Side-chain preferences of a nanobody against an actinomycete Sco4008-type repressor domain

A tryptophan on a helix near the target's N-terminus lies against all three binding loops (CDRs) of the starting nanobody. The target is an HTH-type transcriptional repressor Sco4008 C-terminal domain-containing protein from Actinomycetes. All structures and effects on binding described here are computed, not measured.

Target sequence: MPIPEQIRWYALEALNNPDGVRLLAWGGLEYSGPKDDPDHAPRADRLNGFFERLHARQERGELPAEVDPACLTVMLMAATMATTSLPHVIAGACGVDPRDPEFVRHYADQVAIVAGLLGLGSP

Starting nanobody sequence: QVQLQESGGGLVQAGGSLRLSCAASGSISSHNPMGWYRQAPGKEREFVAAIDSDGYAIYADSVKGRFTISRDNAKNTVYLQMNSLKPEDTAVYYCAVFQPTWFGDDYWGQGTQVTVSS

Predicted structure:
């Protein structure tokens, strides 16, 4: 699966399951360490798969060596959640209703474009 | 709990066509993207095609122009029309239902054999 298309799907989840996206962001705001987080290990395992895909691209020279793939994974995840986690910022900066389906689709396309410009669209 | 039921595999001569189907049942949303991967003997499983609920389709370069993915959202069923088949297309074809979230597990079918004779 091309990474930009997968990222686009992740950003579109705000249309289909906005409460699920909000709960994930809220868990971060209430974070008190891995001891109190029953999803710590399974979440880390799922992110490791995406991290390894980015690391493999870096080994092929498709991602610059100075980029930390783990940090990039978290940055991409945060970007896909922005219409739900930062709706007040989007409303001000973009002049739109951040829950408008047409805007959410546009935003998902923009995140996918940026991922492609980073070189993540290659097989 | 999602169950995937694949059909339409078989033996076909080079240049021929096959149509694969996969019906998903259980606790699945019609919004989940669906698609196909394949695995030839001794090779890693590789991406073939995927389609979202809006009909936006993505193809691997090796099948682009020969394969067409489609879906029926009401039946939670995905189809793969495979034309101009080559011996290199010989593989077990797996249906998948993708979770469009960072932490969800994808669901996979048992696979259906496609064999393309030269």
């Amino acid at each position: 699966m091309p990474i930009p298309e997968q990222i686009r799907w992740y950003a579109l989840e705000a249309l289909n399951n906005p409460d699920g996206v909000r709960l994930l962001a809220w868990g971060g705001l209430e974070y008190s360490g891995p001891k109190d987080d029953p999803d710590h290990a399974p979440r880390a395992d799922r992110l490791n798969g995406f991290f390894e895909r980015l690391h493999a691209r870096q080994e092929r020279g498709e991602l610059p060596a100075e980029v930390d793939p783990a940090c990039l994974t978290v940055m991409l995840m945060a970007a896909t959640m922005a219409t739900t986690s930062l709706p007040h910022v989007i409303a001000g900066a973009c002049g739109v209703d951040p829950r408008d389906p047409e805007f959410v689709r546009h935003y998902a396309d923009q995140v996918a474009i940026v991922a492609g410009l980073l070189g993540l669209g290659s097989p | 709990q999602v169950q995937l039921q694949e059909s339409g595999g078989g033996l076909v001569q080079a240049g021929g066509s096959l149509r694969l189907s996969c019906a998903a049942s259980g606790s699945i949303s019609s919004h989940n993207p669906m698609g196909w991967y394949r695995q030839a003997p001794g090779k890693e499983r590789e991406f073939v095609a995927a389609i979202d609920s809006d009909g936006y389709a993505i193809y691997a370069d090796s099948v682009k122009g020969r394969f067409t993915i489609s879906r029926d959202n009401a039946k939670n069923t995905v189809y793969l029309q495979m034309n101009s088949l080559k011996p290199e297309d010989t593989a077990v074809y797996y249906c998948a239902v993708f979770q469009p979230t960072w932490f969800g597990d994808d669901y996979w079918g048992q696979g259906t054999q496609v064999t393309v004779s030269s």

Residues are numbered sequentially along each chain, without an antibody numbering scheme. Every mutation is in the nanobody, and each round is compared with the working design, the best one up to that point.

Round 1 combines H31Y in CDR1 with W102F in CDR3 and gives a large predicted loss. In the working design, His31 rests against target Asn16, while Trp102 fills a mostly hydrophobic pocket formed by target Ile7, Tyr10, Leu47, Phe50, Leu76, Met77 and Thr80, hydrogen bonding to the threonine. Phenylalanine is smaller and lacks that donor. The mutant cannot be placed reliably on the target, so its contacts are unknown, and the two mutations cannot be separated.

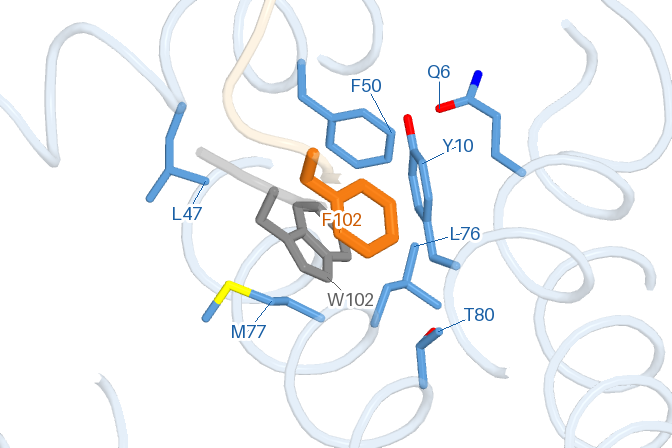
W102F beside target Tyr10, Phe50, Met77 and Thr80, with the old side chain gray, the new one orange and target residues blue. The close-ups each come from a single predicted structure, whose polar contacts are dashed; only those that persist from model to model count as bonds in the text.

In round 2, Y56N in CDR2 accompanies W102F, and predicted affinity decreases sharply. Tyr56 only grazes target Glu5 and Arg8 beforehand, and again no dependable complex emerges. The shared W102F mutation is the likelier cause, although it is not tested alone.

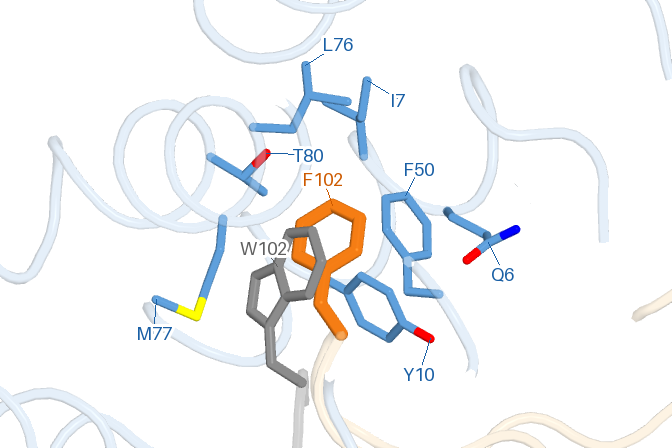
W102F with target Ile7, Tyr10, Phe50, Leu76 and Thr80.

Round 3 introduces Q99S in CDR3, for a predicted gain. Gln99 brushes target Tyr10, and Ser99 lightly touches both Trp9 and Tyr10, while the backbone hydrogen bond from nanobody Phe103 to target Arg46 disappears. These contacts do not explain the gain; a smaller residue may simply let the loop settle more easily. Q99S enters the working design.

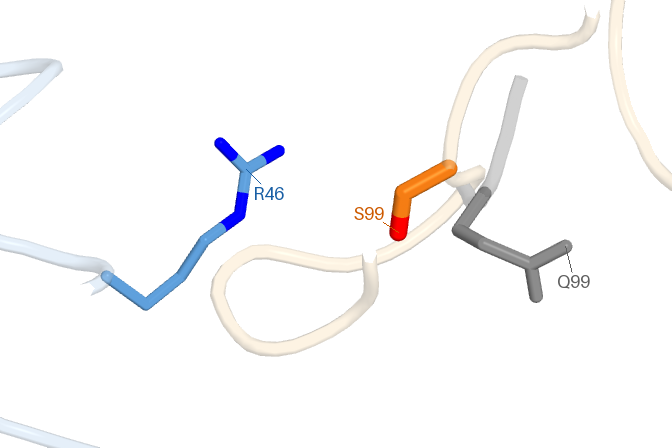
Q99S shown with target Arg46.

Round 4 changes the same position with S99W, and the result is a large predicted loss. Trp99 makes only slight contact with target Tyr10. Nanobody Pro100 and Trp102 pick up contacts with target Trp9 and Met81, respectively, but Tyr56 leaves target Arg8. The bulky ring adds little interface of its own and may distort the loop. Ser99 stays.

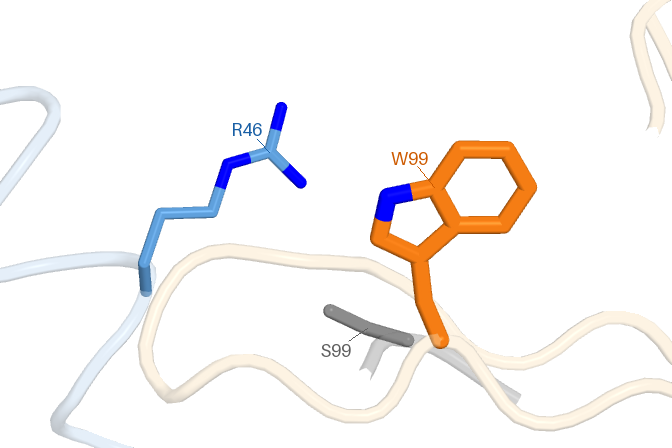
S99W shown with target Arg46.

Round 5 pairs I58T in CDR2 with T101S in CDR3, and predicted affinity increases. Ile58 lies against target Met1 and Glu5; Thr58 keeps the Glu5 contact and adds a hydrogen bond to it, as suits a hydroxyl beside a carboxylate. Ser101 sits against target Glu13, as Thr101 does. Nanobody Tyr56 now meets target Glu5, and Phe103 regains its backbone bond to target Arg46. Meanwhile, His31 loses a hydrogen bond to target Asn16, and Trp102 is less snug against target Leu47 and Thr80. Neither mutation can be credited alone, and both are carried forward.

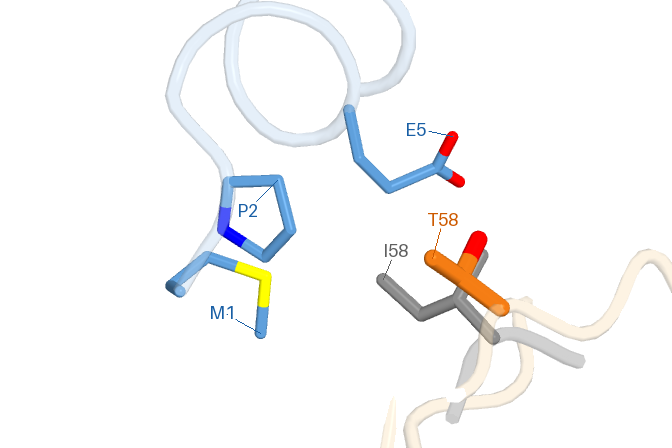
I58T beside target Met1, Pro2 and Glu5.

With P100Y in CDR3, round 6 produces a large predicted loss. Pro100 contacts target Glu13, whereas tyrosine spreads across Trp9, Leu12, Glu13 and Asn16. Elsewhere, nanobody Tyr37 and Phe98 lose their packing against target Met1, and the bond from Thr58 to target Glu5 breaks. Wider local contact thus seems to come at the expense of the overall fit, perhaps because proline also holds the loop in shape.

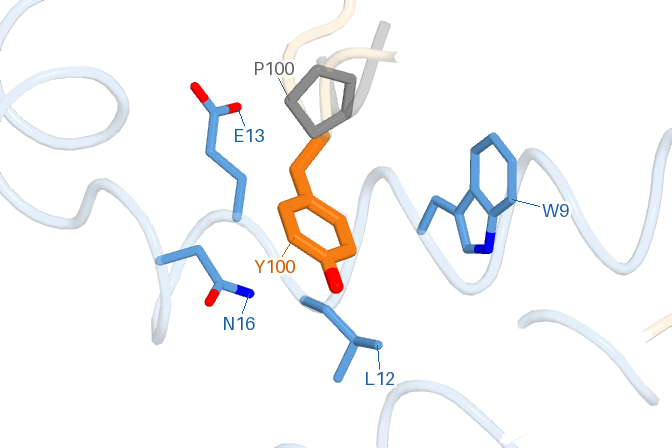
P100Y against target Trp9, Leu12, Glu13 and Asn16.

Round 7 tests Y56R, which leaves predicted affinity essentially unchanged. Tyr56 lies against target Glu5 and Arg8. Arginine forms salt bridges with target Glu5 and Asp109, but its contact with Arg8 brings like charges together, and nanobody Thr58 loses its hold on Glu5. These effects plausibly cancel, and Tyr56 is retained.

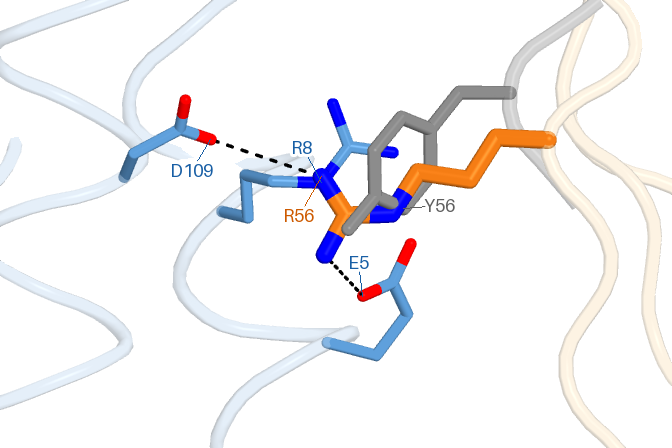
Y56R among target Glu5, Arg8 and Asp109.

Y56A, in round 8, is also neutral in the prediction. Alanine gives up the tyrosine's packing and only skims target Arg8, and Thr58 no longer hydrogen bonds to target Glu5. Nanobody His31 gains a bond to target Asn16, while Ala50 and Thr58 reach target Met1 and Pro2, respectively. The aromatic ring appears dispensable, but the working design is unchanged.

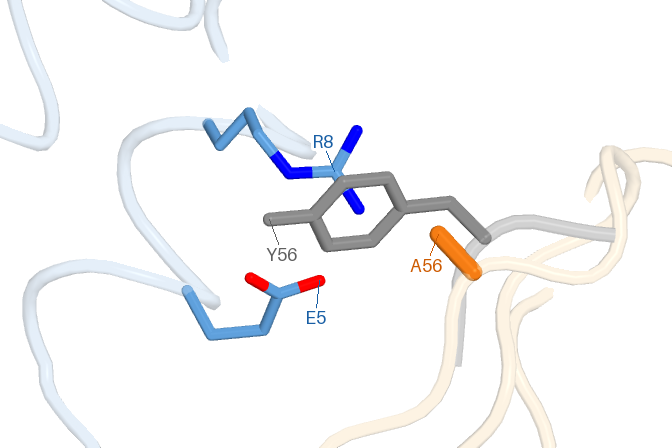
Y56A beside target Glu5 and Arg8.

Round 9 combines P33W in CDR1 with F103I in CDR3, and predicted affinity decreases steeply. Pro33 normally sits against target Trp9. Phe103 nestles among target Leu24, Leu47, Met77, Arg43 and Arg46, whose long side chains all offer nonpolar surface. The mutant has no credible bound arrangement. Crowding at Trp9 or a poor fit of the branched isoleucine could each be responsible.

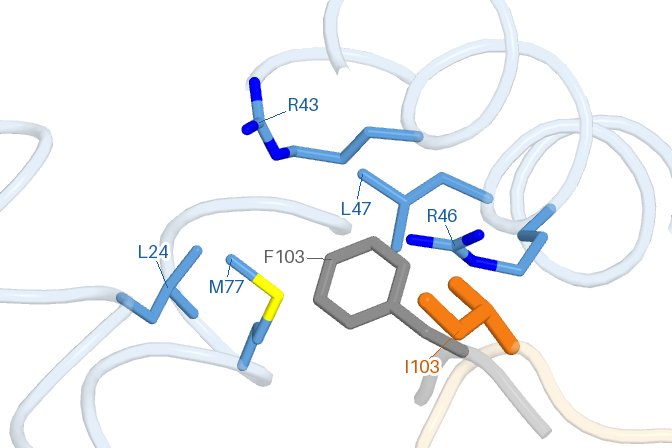
F103I with target Leu24, Arg43, Arg46, Leu47 and Met77.

Round 10 tries P33G with F103L and yields a large predicted loss. Leu103 keeps the phenylalanine's partners and its backbone bond to target Arg46, but Gly33 scarcely reaches target Trp9. Although Trp102 regains packing against target Thr80, nanobody Tyr37, Tyr56 and Ser101 lose theirs against target Met1, Glu5 and Glu13, respectively. This pattern points toward the missing proline, without clearing leucine.

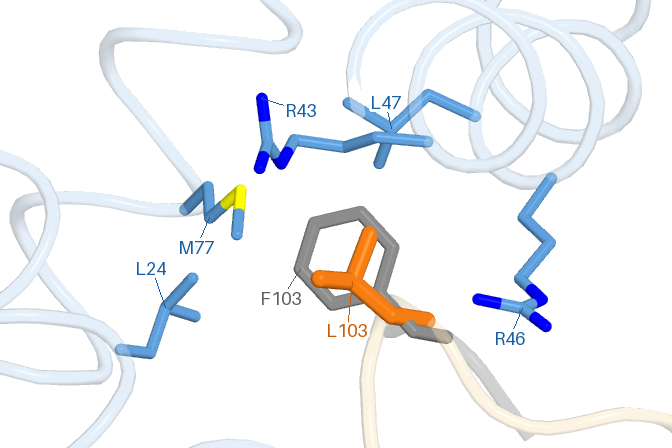
F103L among target Leu24, Arg43, Arg46, Leu47 and Met77.

In round 11, D54E in CDR2 makes no appreciable difference to predicted affinity. Both acids form a salt bridge with target Arg105, suggesting that this pairing tolerates the extra length. His31 gains a hydrogen bond to target Asn16, while Thr58 loses its bond to target Glu5. Asp54 is kept.

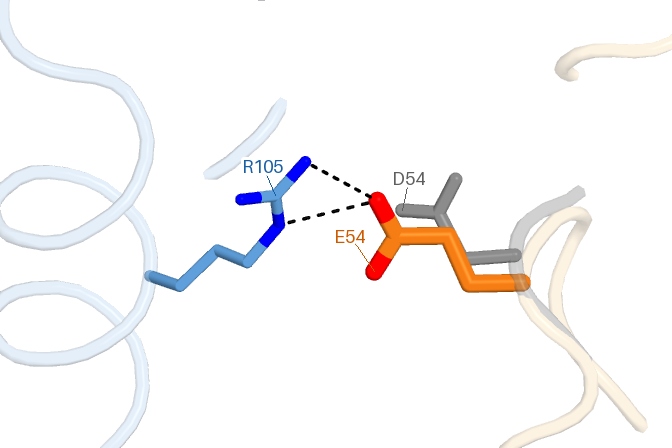
D54E beside target Arg105.

Round 12 introduces P100L, and predicted affinity decreases. Leucine exchanges the proline's contact with target Glu13 for contacts with Trp9 and Asn16. Nanobody Ser101 also leaves Glu13, and Thr58 loses its bond to target Glu5. New contacts from His31 to target Asn16 and from Trp102 to target Leu47 evidently do not compensate. The loss is milder than with tyrosine, consistent with a position that favors a compact, rigid residue.

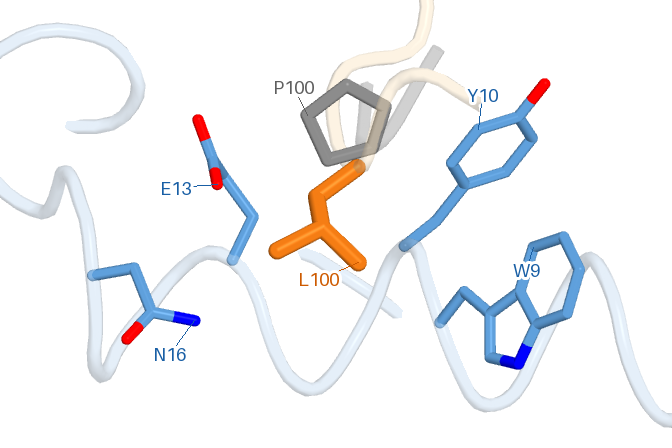
P100L with target Trp9, Tyr10, Glu13 and Asn16.

Round 13 joins H31N with W102Y, giving a large predicted loss. The complex is too uncertain to show what replaces the contact of His31 with target Asn16 or the pocket contacts of Trp102. Tyrosine can donate a hydrogen bond, but its shape and donor position differ from those of tryptophan. The result fits a need for tryptophan here, though a contribution from H31N remains possible.

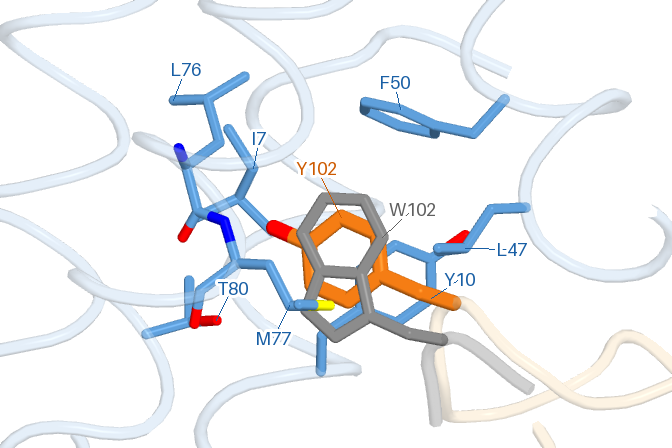
W102Y with target Ile7, Tyr10, Phe50, Leu76, Met77 and Thr80.

Round 14 makes the single mutation P33E, and predicted affinity decreases markedly. The proline's contact with target Trp9 gives way to a model with no trustworthy placement. A charged, flexible side chain is probably a poor substitute for a small nonpolar ring against the indole. This isolates position 33 as sensitive and suggests that losing its proline could also account for rounds 9 and 10.

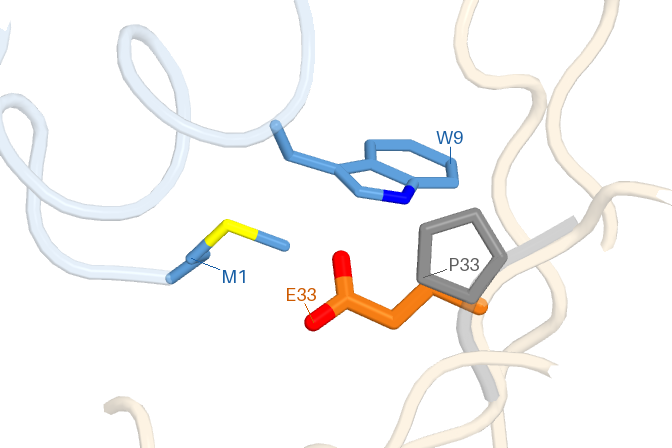
P33E with target Met1 and Trp9.

In round 15, D105Q in CDR3 leaves predicted affinity about level. Nanobody Asp105 forms a salt bridge with target Arg46, whereas glutamine finds no steady partner, and Trp102 regains contact with target Leu47. The salt bridge appears to contribute little overall. The mutation is not adopted.

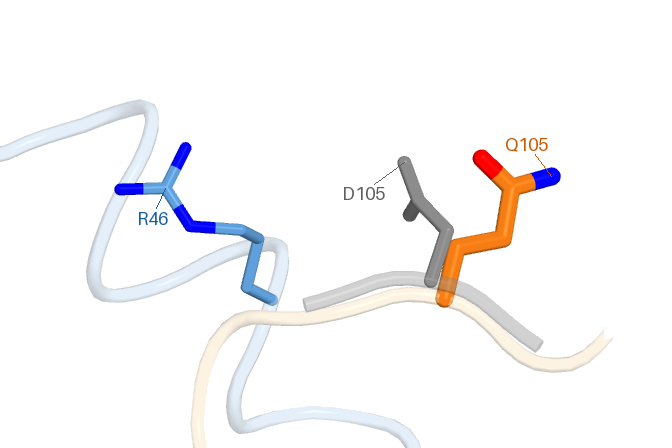
D105Q beside target Arg46.

The best design overall is the one from round 5, carrying I58T, Q99S and T101S. It shows a large predicted gain over the starting nanobody, and its interface is modelled with confidence.

Final nanobody sequence: QVQLQESGGGLVQAGGSLRLSCAASGSISSHNPMGWYRQAPGKEREFVAAIDSDGYATYADSVKGRFTISRDNAKNTVYLQMNSLKPEDTAVYYCAVFSPSWFGDDYWGQGTQVTVSS

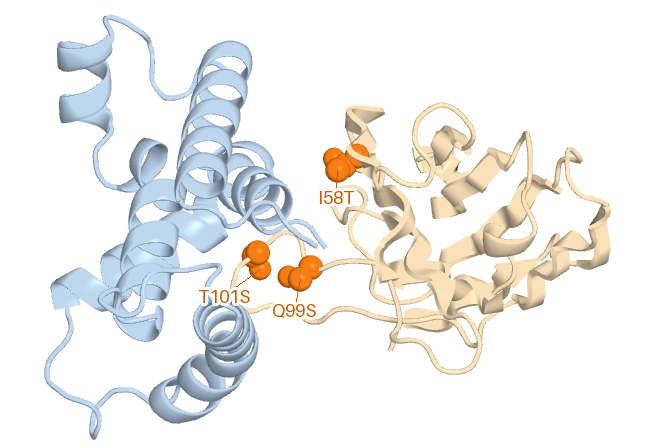
The final complex, with the target pale blue, the nanobody pale orange and side chains that differ from the start as orange spheres.

The predictions favor a binder that anchors CDR3 in the target's hydrophobic pocket and fits closely around target Trp9. Trp102 supplies a large ring and a hydrogen bond to target Thr80, and Phe103 covers the adjoining surface around target Leu24, Leu47 and Met77. Every replacement at these two positions accompanies a large predicted loss, though always alongside a second mutation. Pro33, Ala50 and Phe98 provide nonpolar contact with target Trp9, while framework Tyr37 and Phe47 meet the target's N-terminus.

Around this core, the models prefer proline at 33 and 100, a small serine at 99, and the combination of Thr58 and Ser101 facing target Glu5 and Glu13. They allow either acid at 54 opposite target Arg105, tyrosine, arginine or alanine at 56, and loss of the charge at nanobody position 105. The changes to avoid, on this computed evidence, are bulky residues at 99 or 100, replacement of Pro33, and smaller aromatics in place of Trp102.